User: The target is the RNA-binding domain of Salmonella typhi transcription termination factor Rho: DIFGDGVLEILQDGFGFLRSADSSYLAGPDDIYVSPSQIRRFNLRTGDTISGKIRPPKEGERYFALLKVNEVNYDK

The starting antibody Fv, numbered sequentially along each chain, is: VH: QVQLVQSGAEVKKPGASVKVSCKGSGYTFTIFIMHWVRQAPGQRLEWIGEIDAKSGKAKYNQKFKGRVTLTVDISASTAYMELSSLRSEDTAVYYCARAIGEVPFDIWGQGTLVTVSS VL: DVVMTQSPLSLPVTPGEPASISCRSSQSVLDDYDINWLNWYLQKPGQSPQLLIYGASERASGVPDRFSGSGSGTDFTLKISRVEAEDVGVYYCMQSLESPYTFGQGTKVEIK

This is the structural model for those sequences.
């Protein structure tokens, strides 16, 4: 299993990215994609610190993607 | 408002080429993969290929490899599909559509009719 | 290539009644991470396709809850709990697991 973490930024399109401290929370290639359904299902908000299980990009994708939320704001 | 606006209809002769543009607006162009899909009259949708809007790396349906070229102009937020050696069976409406993650083709262009006739 | 097969190809419906459309893939579209790369689109007359369902069962933004998707692996279903006049058009399933991405034949839903 692969794990990742970051601070969620939800874009106006309705999906988001986990931004890492290593990139000073700026947009970058190491961002982790978060789907609209996960944002809705877990009631996630911009600024939440999220960690969880991630998957590598499938052929034709650019970003790792969040599979399962383990913690939101250090709480599970 | 997120939208994809395509160039206008084209009428071409067999053997010619066509280049269709697709301009994205209202979103960050370079974080998406742009896809191209066509629909011949009365037929199912057919995937042509995709292009990474940041890197310009393209991947093609092998059916069209050798005749299709996908490109992007990042500064213009515009993707292009060029199809060469046109045949009558290439008559179709051509669509661009964007994708990210598990959500494919959440926004489509309005379509561009390409008619190939002698 | 993954072949997508829809049934029925033509579906006349009475407004207010349920509708159900089947999609079968020639190989599994479920990946190693338990994601079904199966999507549904509606193409209304004279319009571009619009996304209805992704991941087999997740409604796209703005899609009414009368639309639901289910299934896994090779067999998938789109259901409309109560068909409305605005729901007429051609419905397509599409697999996005493997290149080339492939669509079903379409199911034409129309008011009888």
């Amino acid at each position: 299993d692969i794990f990742g973490d970051g601070v969620l930024e939800i874009l106006q399109d309705g999906f988001g990215f986990l931004r890492s401290a290593d990139s000073s929370y700026l947009a970058g290639p190491d961002d982790i994609y978060v789907s609209p359904s996960q944002i809705r299902r877990f009631n996630l908000r911009t600024g939440d610190t999220i960690s969880g299980k991630i998957r590598p990009p499938k052929e034709g994708e650019r970003y790792f993607a969040l599979l399962k939320v383990n913690e939101v704001n250090y709480d599970k | 408002q997120v939208q994809l606006v395509q160039s206008g209809a084209e009428v071409k002769k067999p053997g010619a080429s066509v280049k269709v543009s697709c301009k994205g607006s209202g979103y960050t162009f370079t974080i998406f993969i742009m896809h191209w899909v066509r629909q011949a009259p009365g037929q199912r949708l057919e995937w042509i290929g995709e292009i990474d809007a940041k890197s310009g790396k393209a991947k093609y349906n092998q059916k069209f490899k050798g005749r299709v070229t996908l490109t992007v102009d990042i500064s213009a937020s515009t993707a292009y599909m060029e199809l060469s050696s046109l045949r009558s069976e290439d008559t179709a409406v051509y669509y661009c559509a964007r994708a990210i993650g598990e959500v494919p083709f959440d926004i489509w262009g309005q379509g561009t009719l390409v008619t190939v006739s002698s | 290539d993954v072949v997508m097969t829809q049934s029925p190809l033509s579906l006349p419906v009475t407004p207010g009644e349920p509708a159900s459309i089947s999609c079968r893939s020639s190989q599994s579209v479920l990946d190693d991470y338990d994601i079904n790369w199966l999507n549904w689109y509606l193409q209304k007359p004279g319009q571009s396709p619009q996304l209805l369902i992704y991941g087999a069962s997740e409604r796209a933004s703005g899609v009414p809850d009368r639309f639901s998707g289910s299934g896994s692996g090779t067999d998938f279903t789109l259901k409309i709990s109560r068909v409305e006049a605005e729901d007429v058009g051609v419905y397509y399933c599409m697999q996005s697991l493997e290149s080339p991405y492939t669509f079903g034949q379409g199911t034409k839903v129309e008011i009888k």

Structures and outcomes here are all predicted, not measured. What does VH Phe32→Tyr in CDR-H1 do?

Advisor: It ranks about the same, so the starting design stays. The ring still lies against target Phe15 and now also touches and hydrogen-bonds to target Asp13. VH Ile31 loses target Phe17, possibly offsetting that gain.

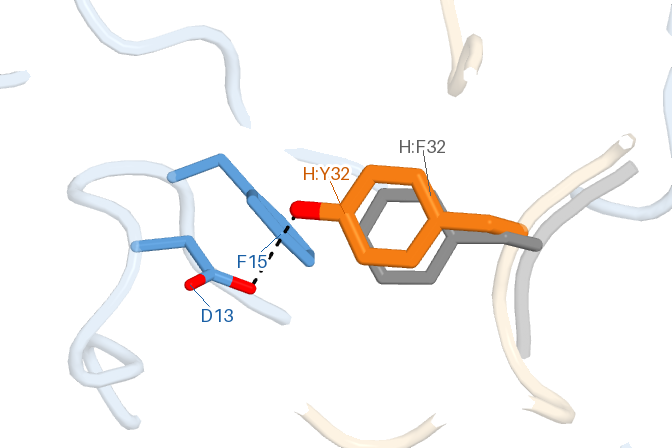
VH Phe32→Tyr beside target Asp13 and Phe15, with the old side chain gray, the new one orange and target residues blue. The close-ups each come from a single predicted structure, whose polar contacts are dashed; the text follows the consensus of the predictions, so the two can differ.

User: What about VL Leu30→Val/Trp37→Tyr/Glu58→Asp, in CDR-L1 and CDR-L2?

Advisor: This variant ranks lower. VL position 30 has no steady contact either way, and VL Asp58 keeps the salt bridge to target Arg41. The smaller ring at VL 37 retains target Lys58 but loses Arg55, though this variant alone cannot assign blame.

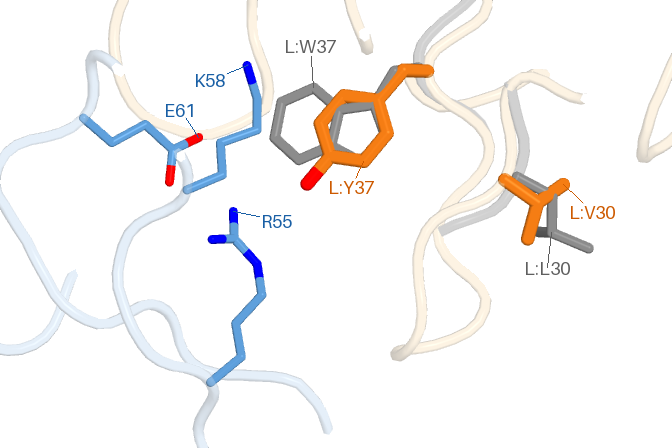
VL Leu30→Val/Trp37→Tyr with target Arg55, Lys58 and Glu61.

User: And VH Arg98→Thr in CDR-H3?

Advisor: It ranks far lower. The arginine forms a salt bridge with target Asp13, which short, neutral threonine cannot replace. That may be the cause, but the new complex is too uncertain for its contacts to be read.

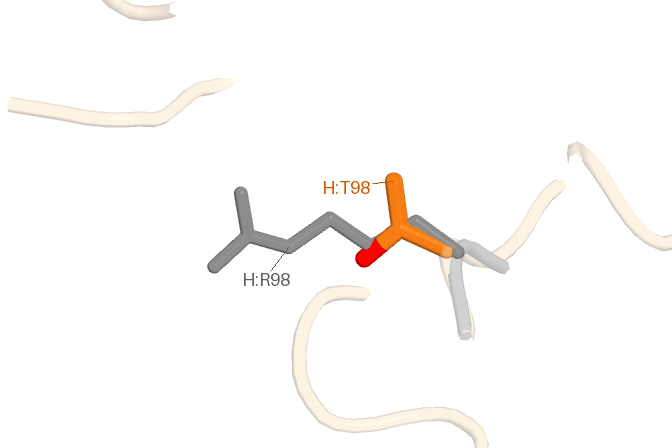
VH Arg98→Thr, with the old binder laid onto the new pose.

User: How does VL Trp37→Tyr fare alone?

Advisor: It also ranks lower. Tyrosine hydrogen-bonds to target Arg55 instead of packing against it, and VH Glu102 loses its salt bridge to that arginine. Tryptophan's broad face seems better suited to spanning target Arg55 and Lys58.

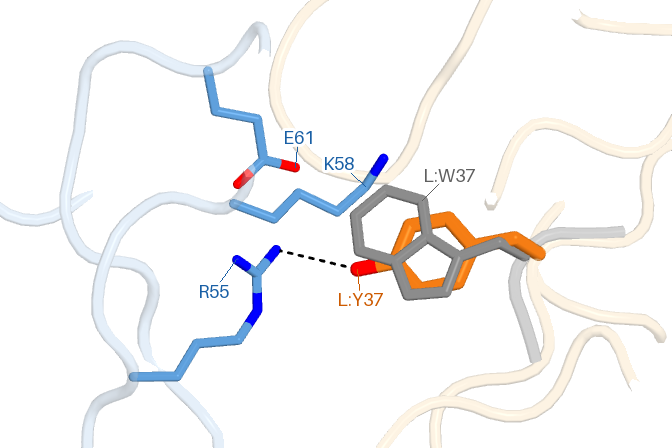
VL Trp37→Tyr with target Arg55, Lys58 and Glu61.

User: What of VH Gly26→Met/Gly101→Lys/Val103→Ile, in CDR-H1 and CDR-H3?

Advisor: The combination ranks far lower. VH Met26 keeps a backbone hydrogen bond to target Gln12, and VH Ile103 rests on target Pro36. Where glycine only grazes the surface, VH Lys101 pairs with target Glu61 but approaches positive Arg55, which loses its bridge to VH Glu102.

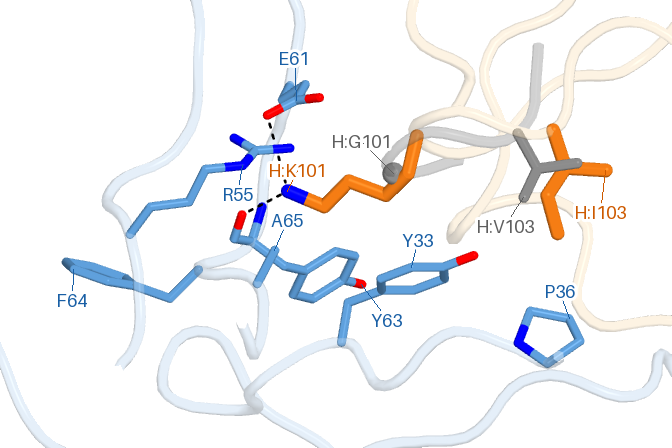
VH Gly101→Lys/Val103→Ile with target Tyr33, Pro36, Arg55, Glu61 and Tyr63.

User: And VH Gly101→Lys by itself?

Advisor: That alone ranks far lower. Lysine gains contacts with target Tyr33, Glu61, Tyr63 and Ala65, yet again sits near Arg55, while CDR-L1 loses packing. Repulsion and crowding plausibly outweigh the gains.

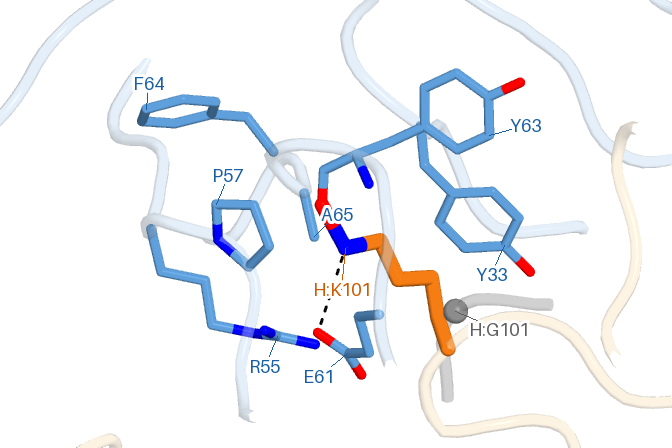
VH Gly101→Lys among target Tyr33, Arg55, Glu61, Tyr63 and Ala65.

User: What happens with VH Arg98→His?

Advisor: The variant ranks lower. Histidine, shorter and mostly neutral, gives up the salt bridge to target Asp13 and finds no steady replacement. Together with threonine, this suggests the position needs reach and positive charge.

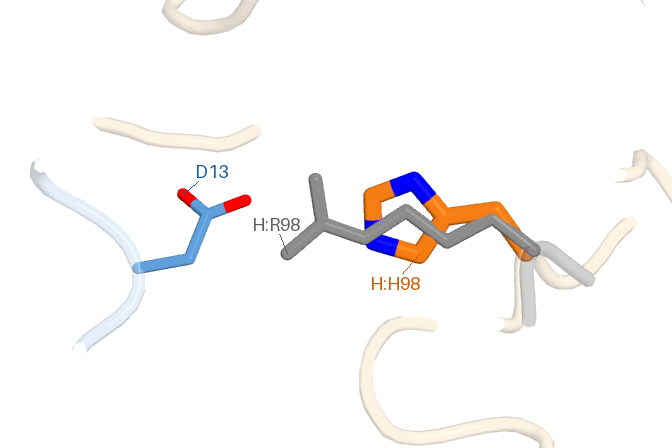
VH Arg98→His with target Asp13.

User: How about VH Ile100→Val in CDR-H3?

Advisor: Its rank is essentially unchanged, and isoleucine stays. Although a carbon smaller, valine touches the same aromatic target residues, Phe15, Tyr33 and Tyr63.

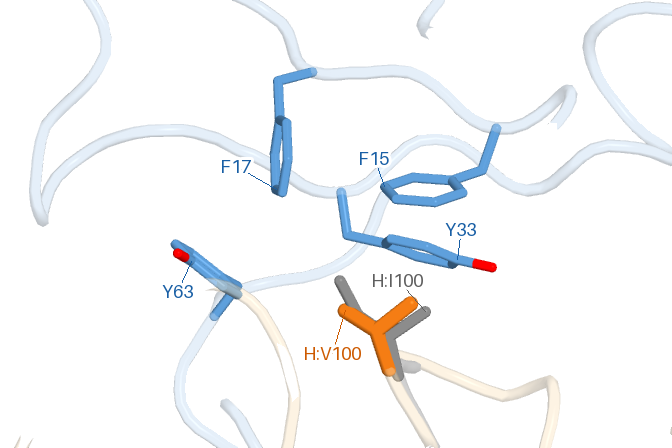
VH Ile100→Val with target Phe15, Phe17, Tyr33 and Tyr63.

User: And the framework edit VL Tyr54→Phe?

Advisor: It probably ranks lower. Removing the hydroxyl costs a hydrogen bond to the backbone of target Ser37, leaving the ring only brushing that residue.

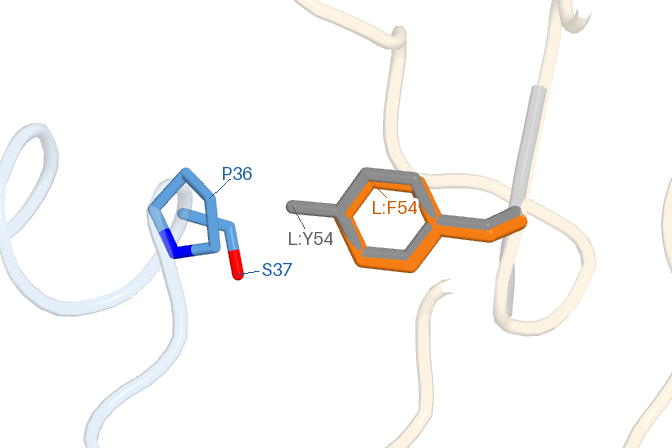
VL Tyr54→Phe with target Pro36 and Ser37.

User: What about VH Ile31→Tyr/VH Lys54→Val/VL Tyr101→Thr, across CDR-H1, CDR-H2 and CDR-L3?

Advisor: Together they rank lower. VH Tyr31 trades target Phe15 for Leu11 and adds hydrogen bonds to Arg19 and Arg62, while VH Val54 settles against target Arg62. VL Thr101 loses the hydrogen bond to target Lys58. No single edit can be blamed.

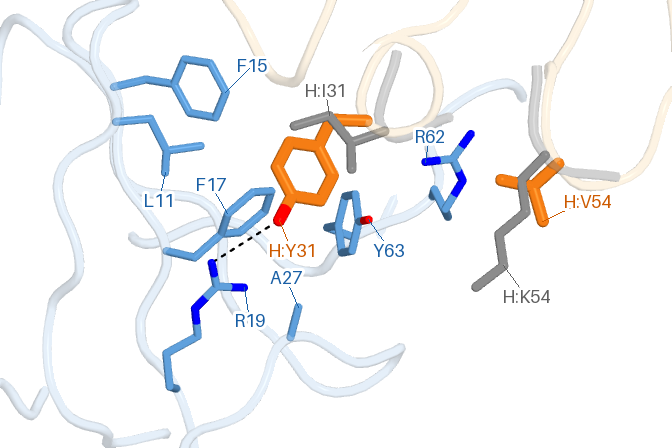
VH Ile31→Tyr/Lys54→Val with target Leu11, Phe15, Phe17, Arg19 and Arg62.

User: What does VH Asp52→Gln do in CDR-H2?

Advisor: It ranks lower. A salt bridge to target Arg62 gives way to a hydrogen bond with the backbone of target Gly60. VH Lys54 now lies near target Arg62, so the aspartate may help balance these positive charges.

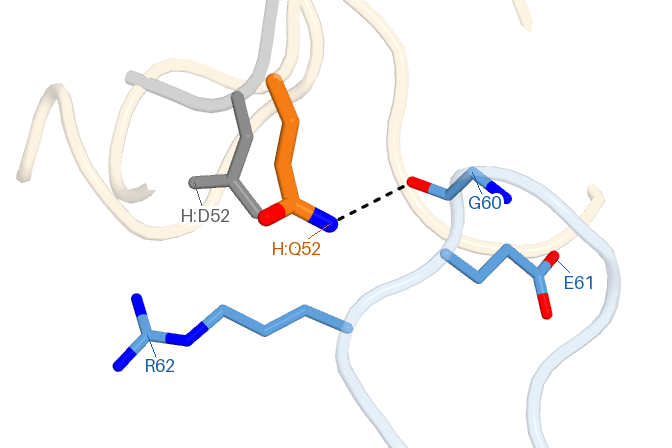
VH Asp52→Gln with target Gly60, Glu61 and Arg62.

User: And VL Tyr33→Met in CDR-L1?

Advisor: This one ranks far lower. Methionine still reaches target Arg55 and Leu67 but loses Pro56, and VH contacts with target Gln12, Phe15 and Glu59 are lost. A rigid, flat ring may seat the binder better than a flexible chain.

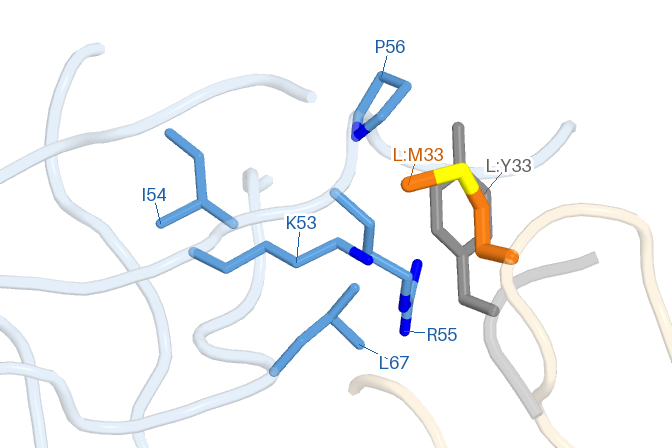
VL Tyr33→Met with target Arg55, Pro56 and Leu67.

User: How does VH Lys54→Tyr fare?

Advisor: It ranks about level with the start, still the best design so far. The ring leans on target Arg62, but contacts elsewhere with target Gln12 and Leu67 drop away, perhaps cancelling any benefit.

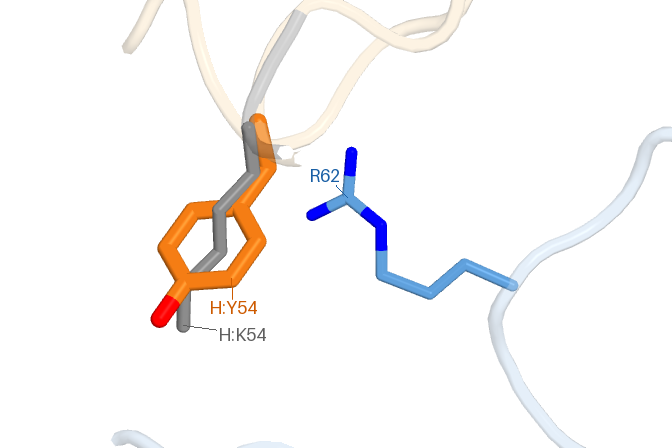
VH Lys54→Tyr with target Arg62.

User: What about VH Thr30→Asp in CDR-H1?

Advisor: It ranks higher and becomes the best design so far. Both residues make a backbone hydrogen bond to target Arg62, so the contacts do not explain the gain. Longer-range attraction to that arginine is one possibility.

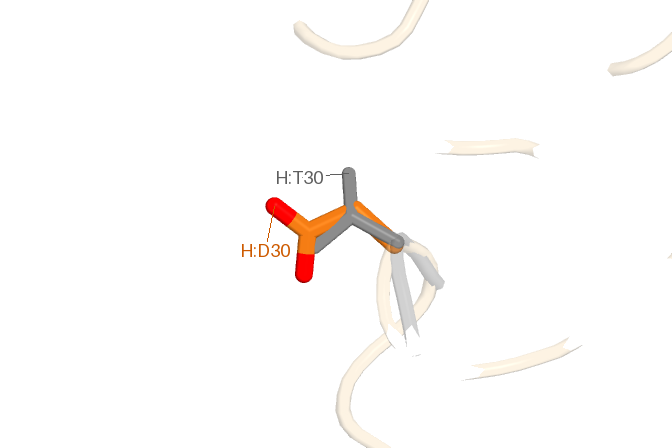
A close-up of VH Thr30→Asp.

User: On that design, what do VH Ile100→Val/VH Glu102→Asp/VL Tyr101→Trp do in CDR-H3 and CDR-L3?

Advisor: The variant ranks slightly higher, and all three edits carry forward. VH Val100 keeps target Phe15 and Tyr33. The shorter VH Asp102 exchanges the salt bridge to target Arg55 for hydrogen bonds to target Tyr33 and Ser35. VL Trp101 loses the bond to target Lys58 and has no steady contact. Which edit helps is unresolved.

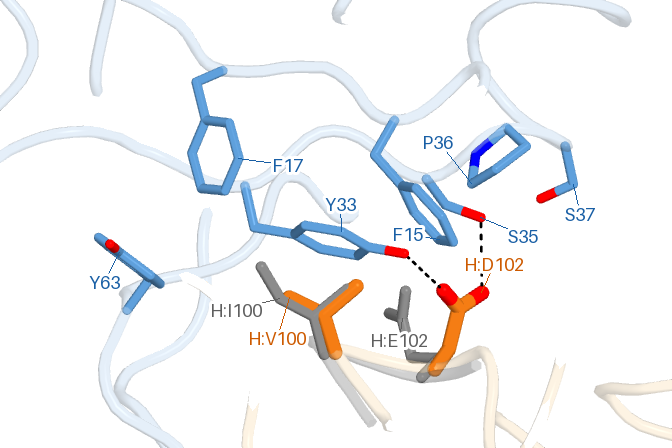
VH Ile100→Val/Glu102→Asp with target Phe15, Phe17, Tyr33 and Ser35.

User: And VH Val100→Ile?

Advisor: Restoring isoleucine ranks slightly higher than the best design so far, and the edit is kept. It reaches target Phe17 as well as Phe15 and Tyr33, perhaps filling this patch better. Given the earlier tie, the preference seems small and dependent on context.

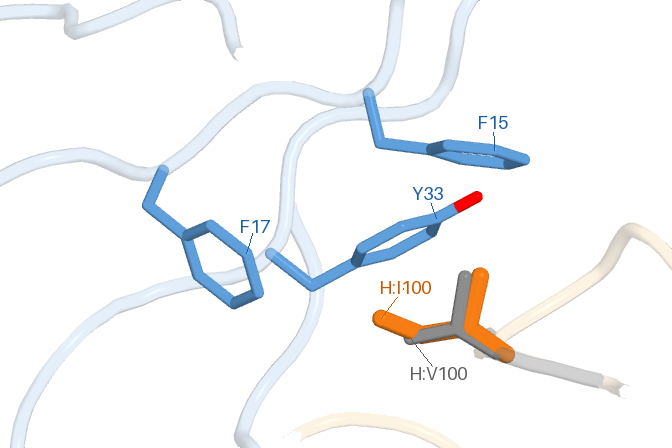
VH Val100→Ile with target Phe15, Phe17 and Tyr33.

User: Which design is best overall, and what does this target want?

Advisor: The best carries VH Thr30→Asp/VH Glu102→Asp/VL Tyr101→Trp and ranks far higher than the start, with a confidently predicted interface: VH: QVQLVQSGAEVKKPGASVKVSCKGSGYTFDIFIMHWVRQAPGQRLEWIGEIDAKSGKAKYNQKFKGRVTLTVDISASTAYMELSSLRSEDTAVYYCARAIGDVPFDIWGQGTLVTVSS VL: DVVMTQSPLSLPVTPGEPASISCRSSQSVLDDYDINWLNWYLQKPGQSPQLLIYGASERASGVPDRFSGSGSGTDFTLKISRVEAEDVGVYYCMQSLESPWTFGQGTKVEIK

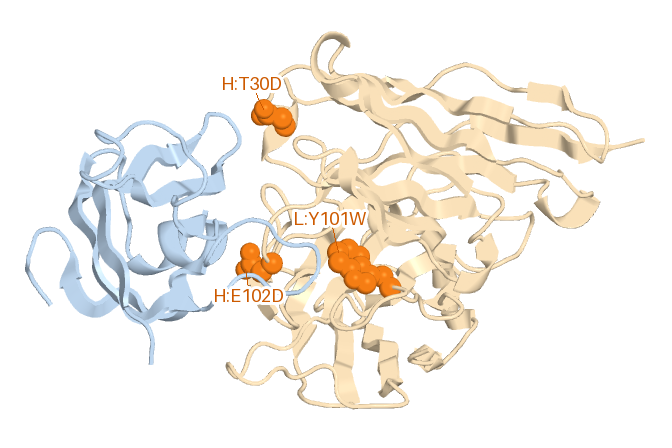
The final complex, with the target pale blue, the binder pale orange and side chains that differ from the start as orange spheres.

The predictions favor hydrophobic side chains at VH 31, 32 and 100 over the aromatic patch of target Phe15, Phe17 and Tyr33, and the broad rings of VL Tyr33 and Trp37 against target Arg55. They also favor matched charges, with VH Arg98 facing target Asp13 and VH Asp52 facing target Arg62. Aspartate is preferred at VH 30, and the hydroxyl of VL Tyr54 probably helps. VH Asp102 fits beside target Tyr33 and Ser35, though its own contribution is untested.

They disfavor breaking those two salt bridges, replacing the CDR-L1 rings with smaller or more flexible side chains, and putting lysine in place of VH Gly101 beside target Arg55, even though it adds contacts.